Target, a transposase zinc-finger domain-containing protein from Actinomycetes (IS204/IS1001/IS1096/IS1165 family): MSAVSITDIDVEVVLRRRSRRLHCPRGQFVTATYDRCSRRWRHLDLATHRLWLVYEIRRLRCPDCGVRTEQVPWARPGARHTRDYEDTVLWLAARTDRTAVATLLRCA
Starting binder, a 78-residue minibinder: SSEEKKEMIKKIKKTQNETVDEVKEKVEEDDDFDADEATEIAKKKFDKLSKKGSPDAVKKNLALTIAIAAIIVSILNN

Structure prediction before any mutation:
């Protein structure tokens, strides 16, 4: 997959992390990977483009915790949008109606 | 000509991907790497293209690449 993919309406950016030292959600150092899965998060728009972050998220095998999904700094667990996107939605929703928020952020 | 435009688009896309890859590597290697340094990497790589023609296309795609690089630095350094 290309490092970045740009069309008329979408930008996809493939992310990487320093991956040699992974920690389980409880902070234990873990080097054993259970599996990998490509995930995509919606971030705030880049001008007229929708901006997507793509990352191969790992699940970790921890002897104490079992299988746990790695935590990434840009999104809350299980989220389909970045933390910044979610926070922007909440800020706007407190100040205007749902239709205006959906129009500004181009979301459902 | 159509063939010349297609070739320049290929070069722009290649330059964008090379810039983004280098920015990702620098962010991983150096905790102090910032958006200004990422901007300079993009400017240097795209400067080679502007000397070959198509200045409007190069300028537009340089600006987009700088914005993407700054986002990568912000996302990975948090």
């Amino acid at each position: 997959m290309s490092a970045v993919s740009i069309t008329d309406i979408d930008v996809e950016v493939v992310l990487r992390r320093r991956s040699r030292r992974l920690h389980c959600p409880r902070g234990q150092f873990v080097t054993a990977t259970y599996d990998r899965c490509s995930r995509r998060w919606r971030h705030l728009d880049l001008a007229t483009h929708r901006l997507w972050l793509v990352y191969e998220i790992r699940r970790l095998r921890c002897p104490d915790c079992g299988v746990r999904t790695e935590q990434v700094p840009w999104a809350r667990p299980g989220a389909r949008h970045t933390r910044d996107y979610e926070d922007t939605v909440l800020w706007l929703a407190a100040r205007t109606d749902r239709t205006a928020v959906a129009t500004l952020l181009r979301c459902a | 000509s159509s063939e010349e435009k297609k070739e320049m688009i290929k070069k722009i896309k290649k330059t964008q991907n090379e810039t983004v890859d280098e920015v990702k590597e620098k962010v991983e290697e150096d905790d102090d790497f910032d958006a200004d340094e990422a901007t300079e990497i993009a400017k240097k790589k795209f400067d080679k293209l502007s000397k070959k023609g198509s200045p409007d296309a190069v300028k537009k795609n340089l600006a987009l690449t700088i914005a993407i690089a700054a986002i990568i630095v912000s996302i990975l350094n948090n």

Every structure and every binding outcome described here is calculated; none has been measured in a laboratory.

The target's site has two characters. One part is greasy: V4, I6, V11, V13, V14, L15, L51 and L53 lie on strands, with L46 and W74 on nearby loops. The other is positively charged, with R16, R17 and R18 together on a loop. The binder meets the site with two helices. On helix 1, the N17 and K24 side chains hydrogen-bond to target backbone, V20 sits against A3 and V4, and E28 pairs with R16. On the loop that follows, D31 pairs with R18. Helix 3 supplies the greasy face: L64, A67, I68, I71, I72 and I75.

What happens if a small helix 3 side chain grows? The first candidate carries A67M. In the starting design, the current lead for now, A67 rests against the target's L46.

Result: computed binding goes down, and A67 stays. M67 still rests against L46, so the listed contacts don't explain the loss.

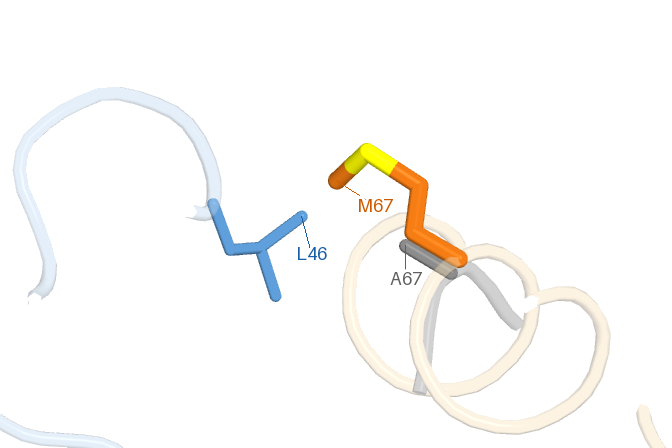
Close-up of A67M, with the old side chain in gray, the new one in orange and the target's L46 in blue. The close-ups each come from a single predicted structure, whose polar contacts are dashed; the description keeps to bonds found in a majority of the models.

Can helix 1 take a proline near the arginines? The substitution is E28P. E28 forms a salt bridge with the target's R16 and lies along R18, while its own backbone hydrogen-bonds to R18.

Result: the candidate ranks far worse and is dropped. The model finds no placement it can trust. Proline usually disrupts a helix and has no backbone N–H to offer, which probably matters here more than the lost charge.

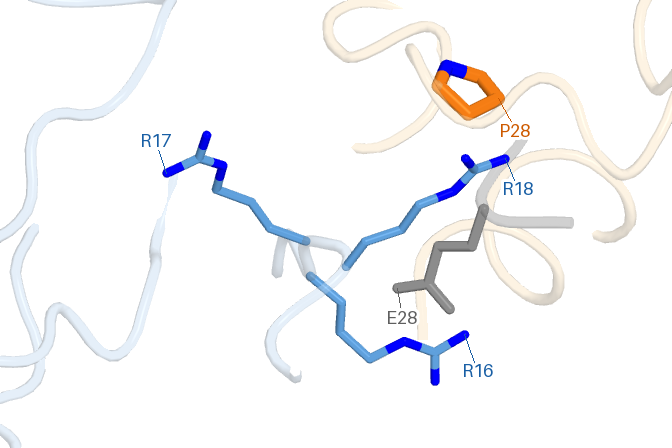
E28P laid onto the earlier design's pose, with the target's R16, R17 and R18.

What if position 28 keeps its negative charge on a shorter side chain? E28D replaces the same glutamate, with the same contacts to R16 and R18 at stake.

Result: the substitution is predicted to be neutral, so the current lead keeps E28. D28 pairs with R18 instead of R16. One salt bridge seems to stand in for the other.

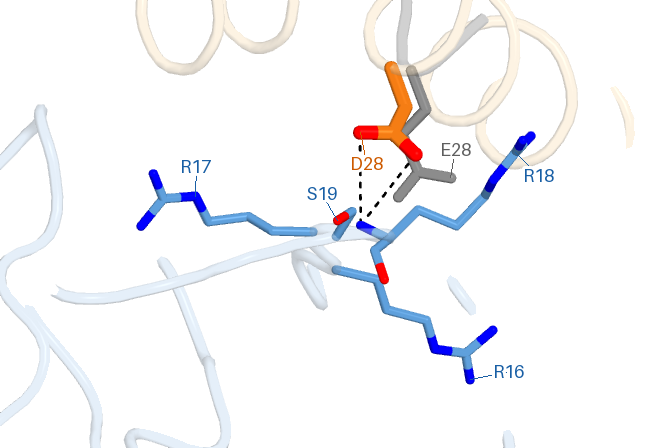
Close-up of E28D beside the target's R16, R17, R18 and S19.

Would a tyrosine suit the middle of the greasy face? The candidate is I72Y. I72 sits against the target's V13, deep in the strand region.

Result: a large predicted loss, and I72 remains. No reliable pose emerges. Tyrosine is bulkier than isoleucine and adds a polar hydroxyl, and either could be unwelcome among aliphatic neighbors.

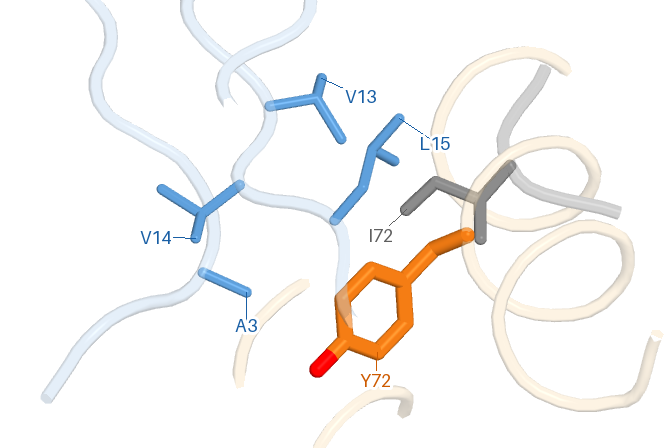
Close-up of I72Y, with the target's A3, V13, V14 and L15.

Does position 28 need a charge at all? E28S swaps the glutamate, with its R16 salt bridge and its R18 contacts, for a small, neutral serine.

Result: in silico, the candidate performs about as well as the current lead, which is kept. S28 still touches R18 but has no salt bridge. The charge at this position apparently adds little to the prediction.

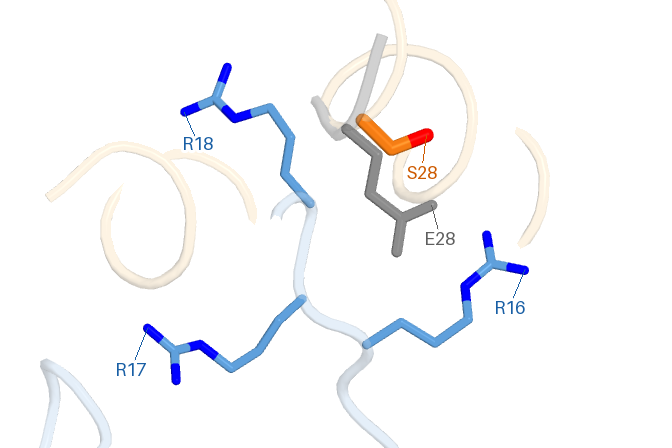
Close-up of E28S near the target's R16, R17 and R18.

Three residues earlier on the same helix, what does a shorter acid do? The substitution is E25D. E25 only grazes the target's R16, despite its opposite charge.

Result: computed binding goes up, and E25D is carried forward into a new current lead. D25 now forms a salt bridge with R16, while the backbone hydrogen bond from E28 to R18 disappears. The likely reason is that the shorter acid is better placed to pair with the arginine.

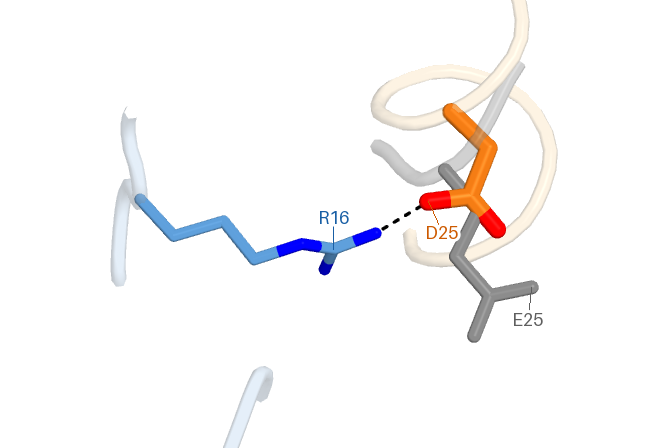
Close-up of E25D and the target's R16.

Near the start of the interface, is a longer amide an improvement? N17Q is tried on the new lead, where the N17 side chain hydrogen-bonds to the backbone of V4.

Result: the candidate underperforms in silico, and N17 stays. Q17 actually touches more, hydrogen-bonding to the backbone of both A3 and V4 and resting against V4. On helix 3, however, I68 loses its contact with L46. The extra length may shift the binder slightly, though the contacts alone don't settle it.

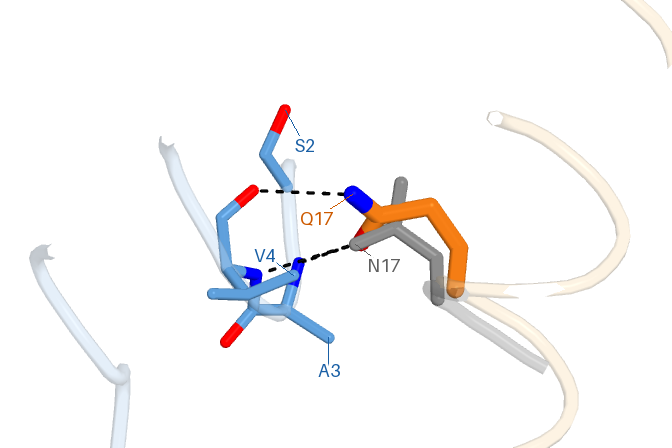
Close-up of N17Q with the target's S2, A3 and V4.

Can the greasy face hold a phenylalanine one turn from its end? The substitution is I71F. I71 lies against the target's L51.

Result: I71F is predicted to be strongly deleterious and is not kept. Again the model commits to no pose. Phenylalanine is fully greasy, so polarity is not the problem; the size of its ring is the likelier one.

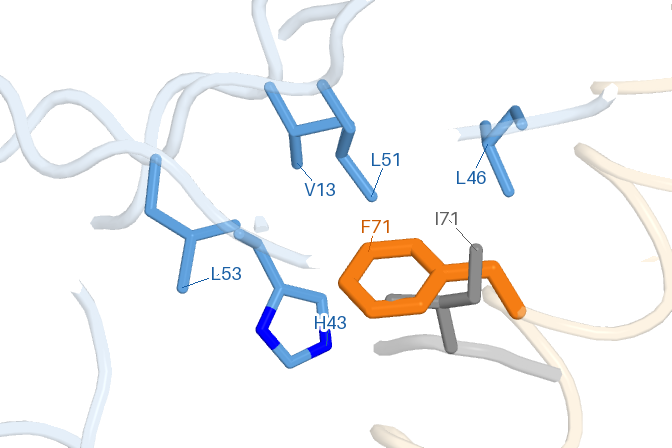
Close-up of I71F, with the target's V13, H43, L46, L51 and L53.

Back at position 17, what does an acid do in place of the amide? N17E puts at risk the side-chain hydrogen bond to the backbone of V4.

Result: the candidate ranks worse, and N17 is retained. E17 merely brushes S2, A3 and V4, without the hydrogen bond, and D21 loses its salt bridge with R16. A carboxylate seems a poor substitute for the amide here.

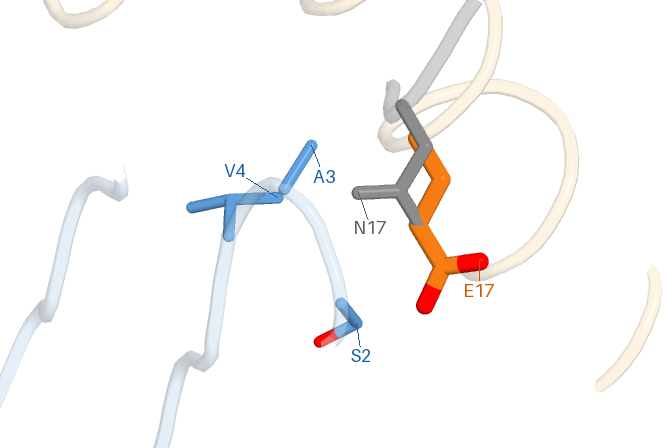
Close-up of N17E with the target's S2, A3 and V4.

Does a residue at the edge of helix 3 matter if it hardly makes contact? L76V trims a leucine that has only a slight touch on the target's W74.

Result: a large predicted loss, so L76 stays. V76 loses W74 and lightly meets R16 and R18 instead. The smaller side chain offers less greasy surface, but such slight contacts don't fully account for so big a drop.

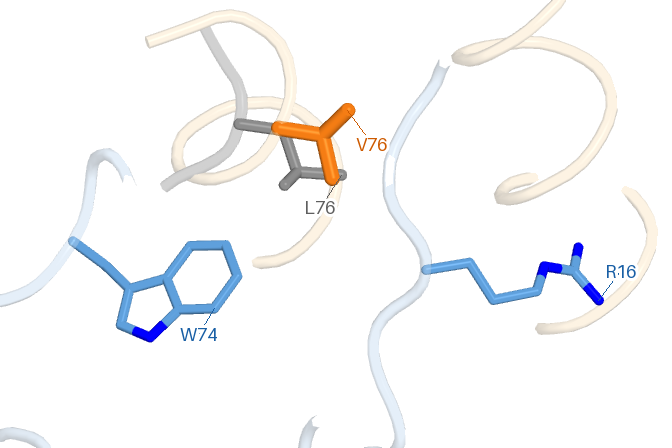
Close-up of L76V with the target's R16 and W74.

What about the binder's very last residue? N78Q lengthens an amide that just reaches the target's P73.

Result: computed binding goes up, and N78Q joins E25D in the current lead. Q78 now lies properly against P73, probably because of its extra length.

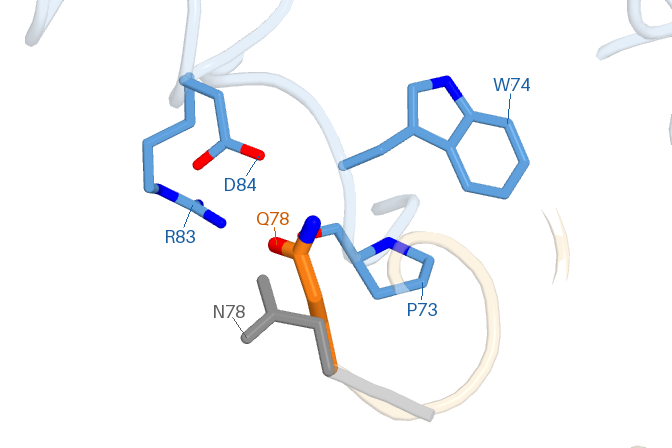
Close-up of N78Q with the target's P73, W74, R83 and D84.

Should a lysine sit beside an arginine? The next substitution is K24Q. The K24 side chain hydrogen-bonds to the backbone of V14, but it also lies against R16, which carries the same positive charge.

Result: the candidate outperforms the lead in silico, and K24Q is carried forward with E25D and N78Q. Q24 hydrogen-bonds to the backbone of V14 and R16 and rests against L15, while Q78 gains a hydrogen bond to D84. Removing the like charge is the simplest explanation.

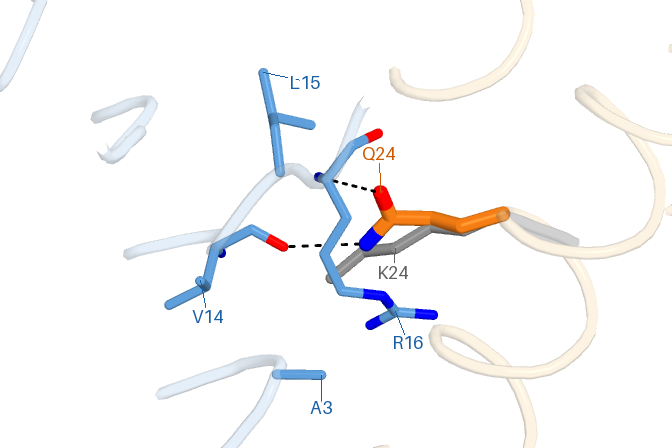
Close-up of K24Q with the target's A3, V14, L15 and R16.

Can an aromatic ring replace an acid on helix 1? D21Y removes a side chain that forms a salt bridge with R16.

Result: predicted to be neutral, so D21 stays. Y21 lies against A3 and R16, and much rearranges around it. K13 and E28 gain side-chain hydrogen bonds to the backbone of V4 and S19, and Q16 reaches V4; N17 loses its hydrogen bond, V20 its contact with V4, and D25 its salt bridge. These gains and losses may roughly cancel.

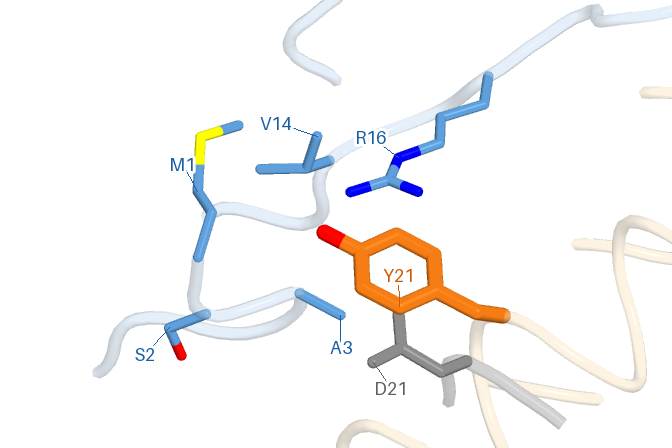
Close-up of D21Y with the target's M1, S2, A3, V14 and R16.

How much does one carbon matter near the end of the greasy face? I75V shortens a residue that touches the target's H43, L53 and W74.

Result: the candidate ranks about level with the current lead, and I75 is kept. V75 lets go of H43 but holds L53 and W74, while I68 gains V13 and L76 gains L15. Valine is still greasy, which may be why the change is tolerated.

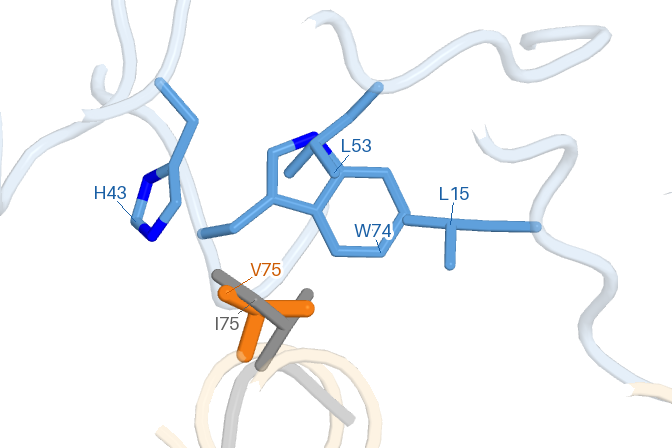
Close-up of I75V with the target's L15, H43, L53 and W74.

Does A67M fare differently now that the lead has changed? In this background, A67 makes only a faint contact with L46.

Result: this time the substitution is predicted to be neutral, and A67 remains. M67 makes fuller contact with L46, as its larger size allows, yet brings no predicted gain.

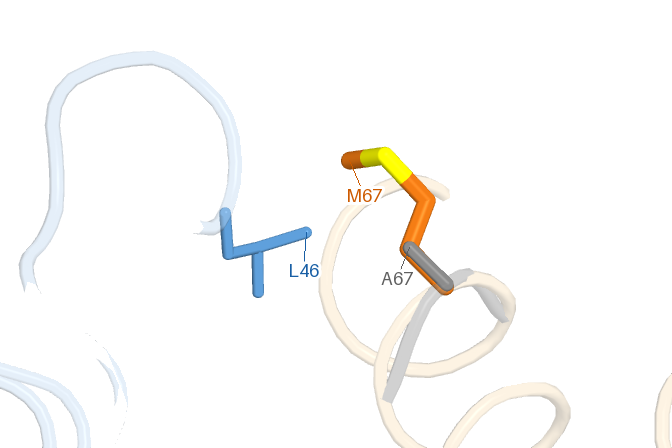
Close-up of A67M in the later lead, with the target's L46.

Finally, can position 25 go greasy? D25F replaces the aspartate that forms a salt bridge with R16.

Result: computed binding goes down sharply, and D25 stays. The model offers no dependable pose. Phenylalanine has no charge to pair with R16, and its bulk may add to the trouble.

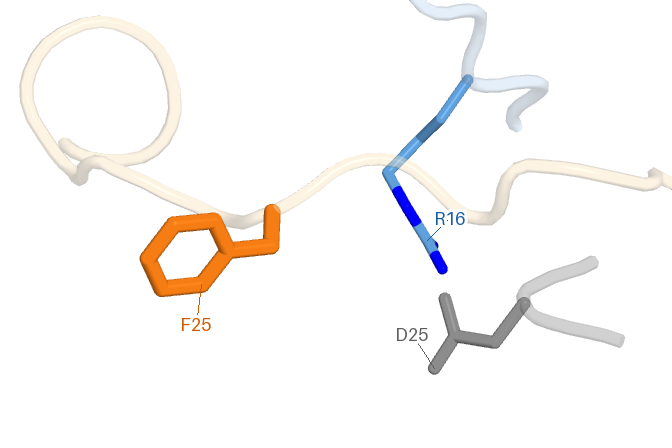
D25F laid onto the earlier design's pose, with the target's R16.

The best design overall is therefore the start plus E25D, N78Q and K24Q, and it ranks far better than the starting binder: SSEEKKEMIKKIKKTQNETVDEVQDKVEEDDDFDADEATEIAKKKFDKLSKKGSPDAVKKNLALTIAIAAIIVSILNQ

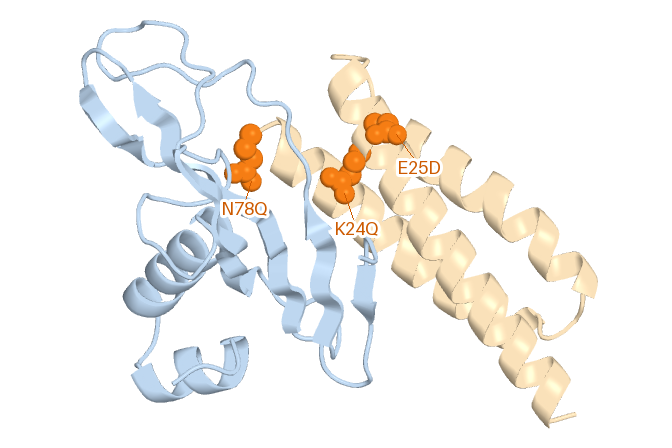
The whole final complex, with the target in pale blue, the binder in pale orange and the side chains that differ from the start as orange spheres.

What does this target want from a binder? The predictions favor a greasy helix 3 set against the strands and W74. Positions 71 and 72 call for compact aliphatic side chains, since the one aromatic tried at each fails badly. Position 75 accepts isoleucine or valine, and position 76 favors leucine over valine, for reasons the contacts only partly show. Enlarging A67 never helps. L64, I68 and V20 also line the interface, but no substitution tests them.

Along helix 1, the predictions favor matching the arginine loop with acids and keeping positive charge away from it. Aspartate at 25 is the clearest case. Position 21 also pairs with R16, yet tolerates tyrosine; position 28 tolerates aspartate or serine but not proline. Neutral amides suit the spots where side chains meet target backbone: asparagine at 17, where both longer replacements rank worse, and glutamine at 24. At the chain's end, glutamine at 78 reaches P73 and D84. The things to avoid are aromatic bulk at 71 and 72, proline within helix 1, and lysine beside R16.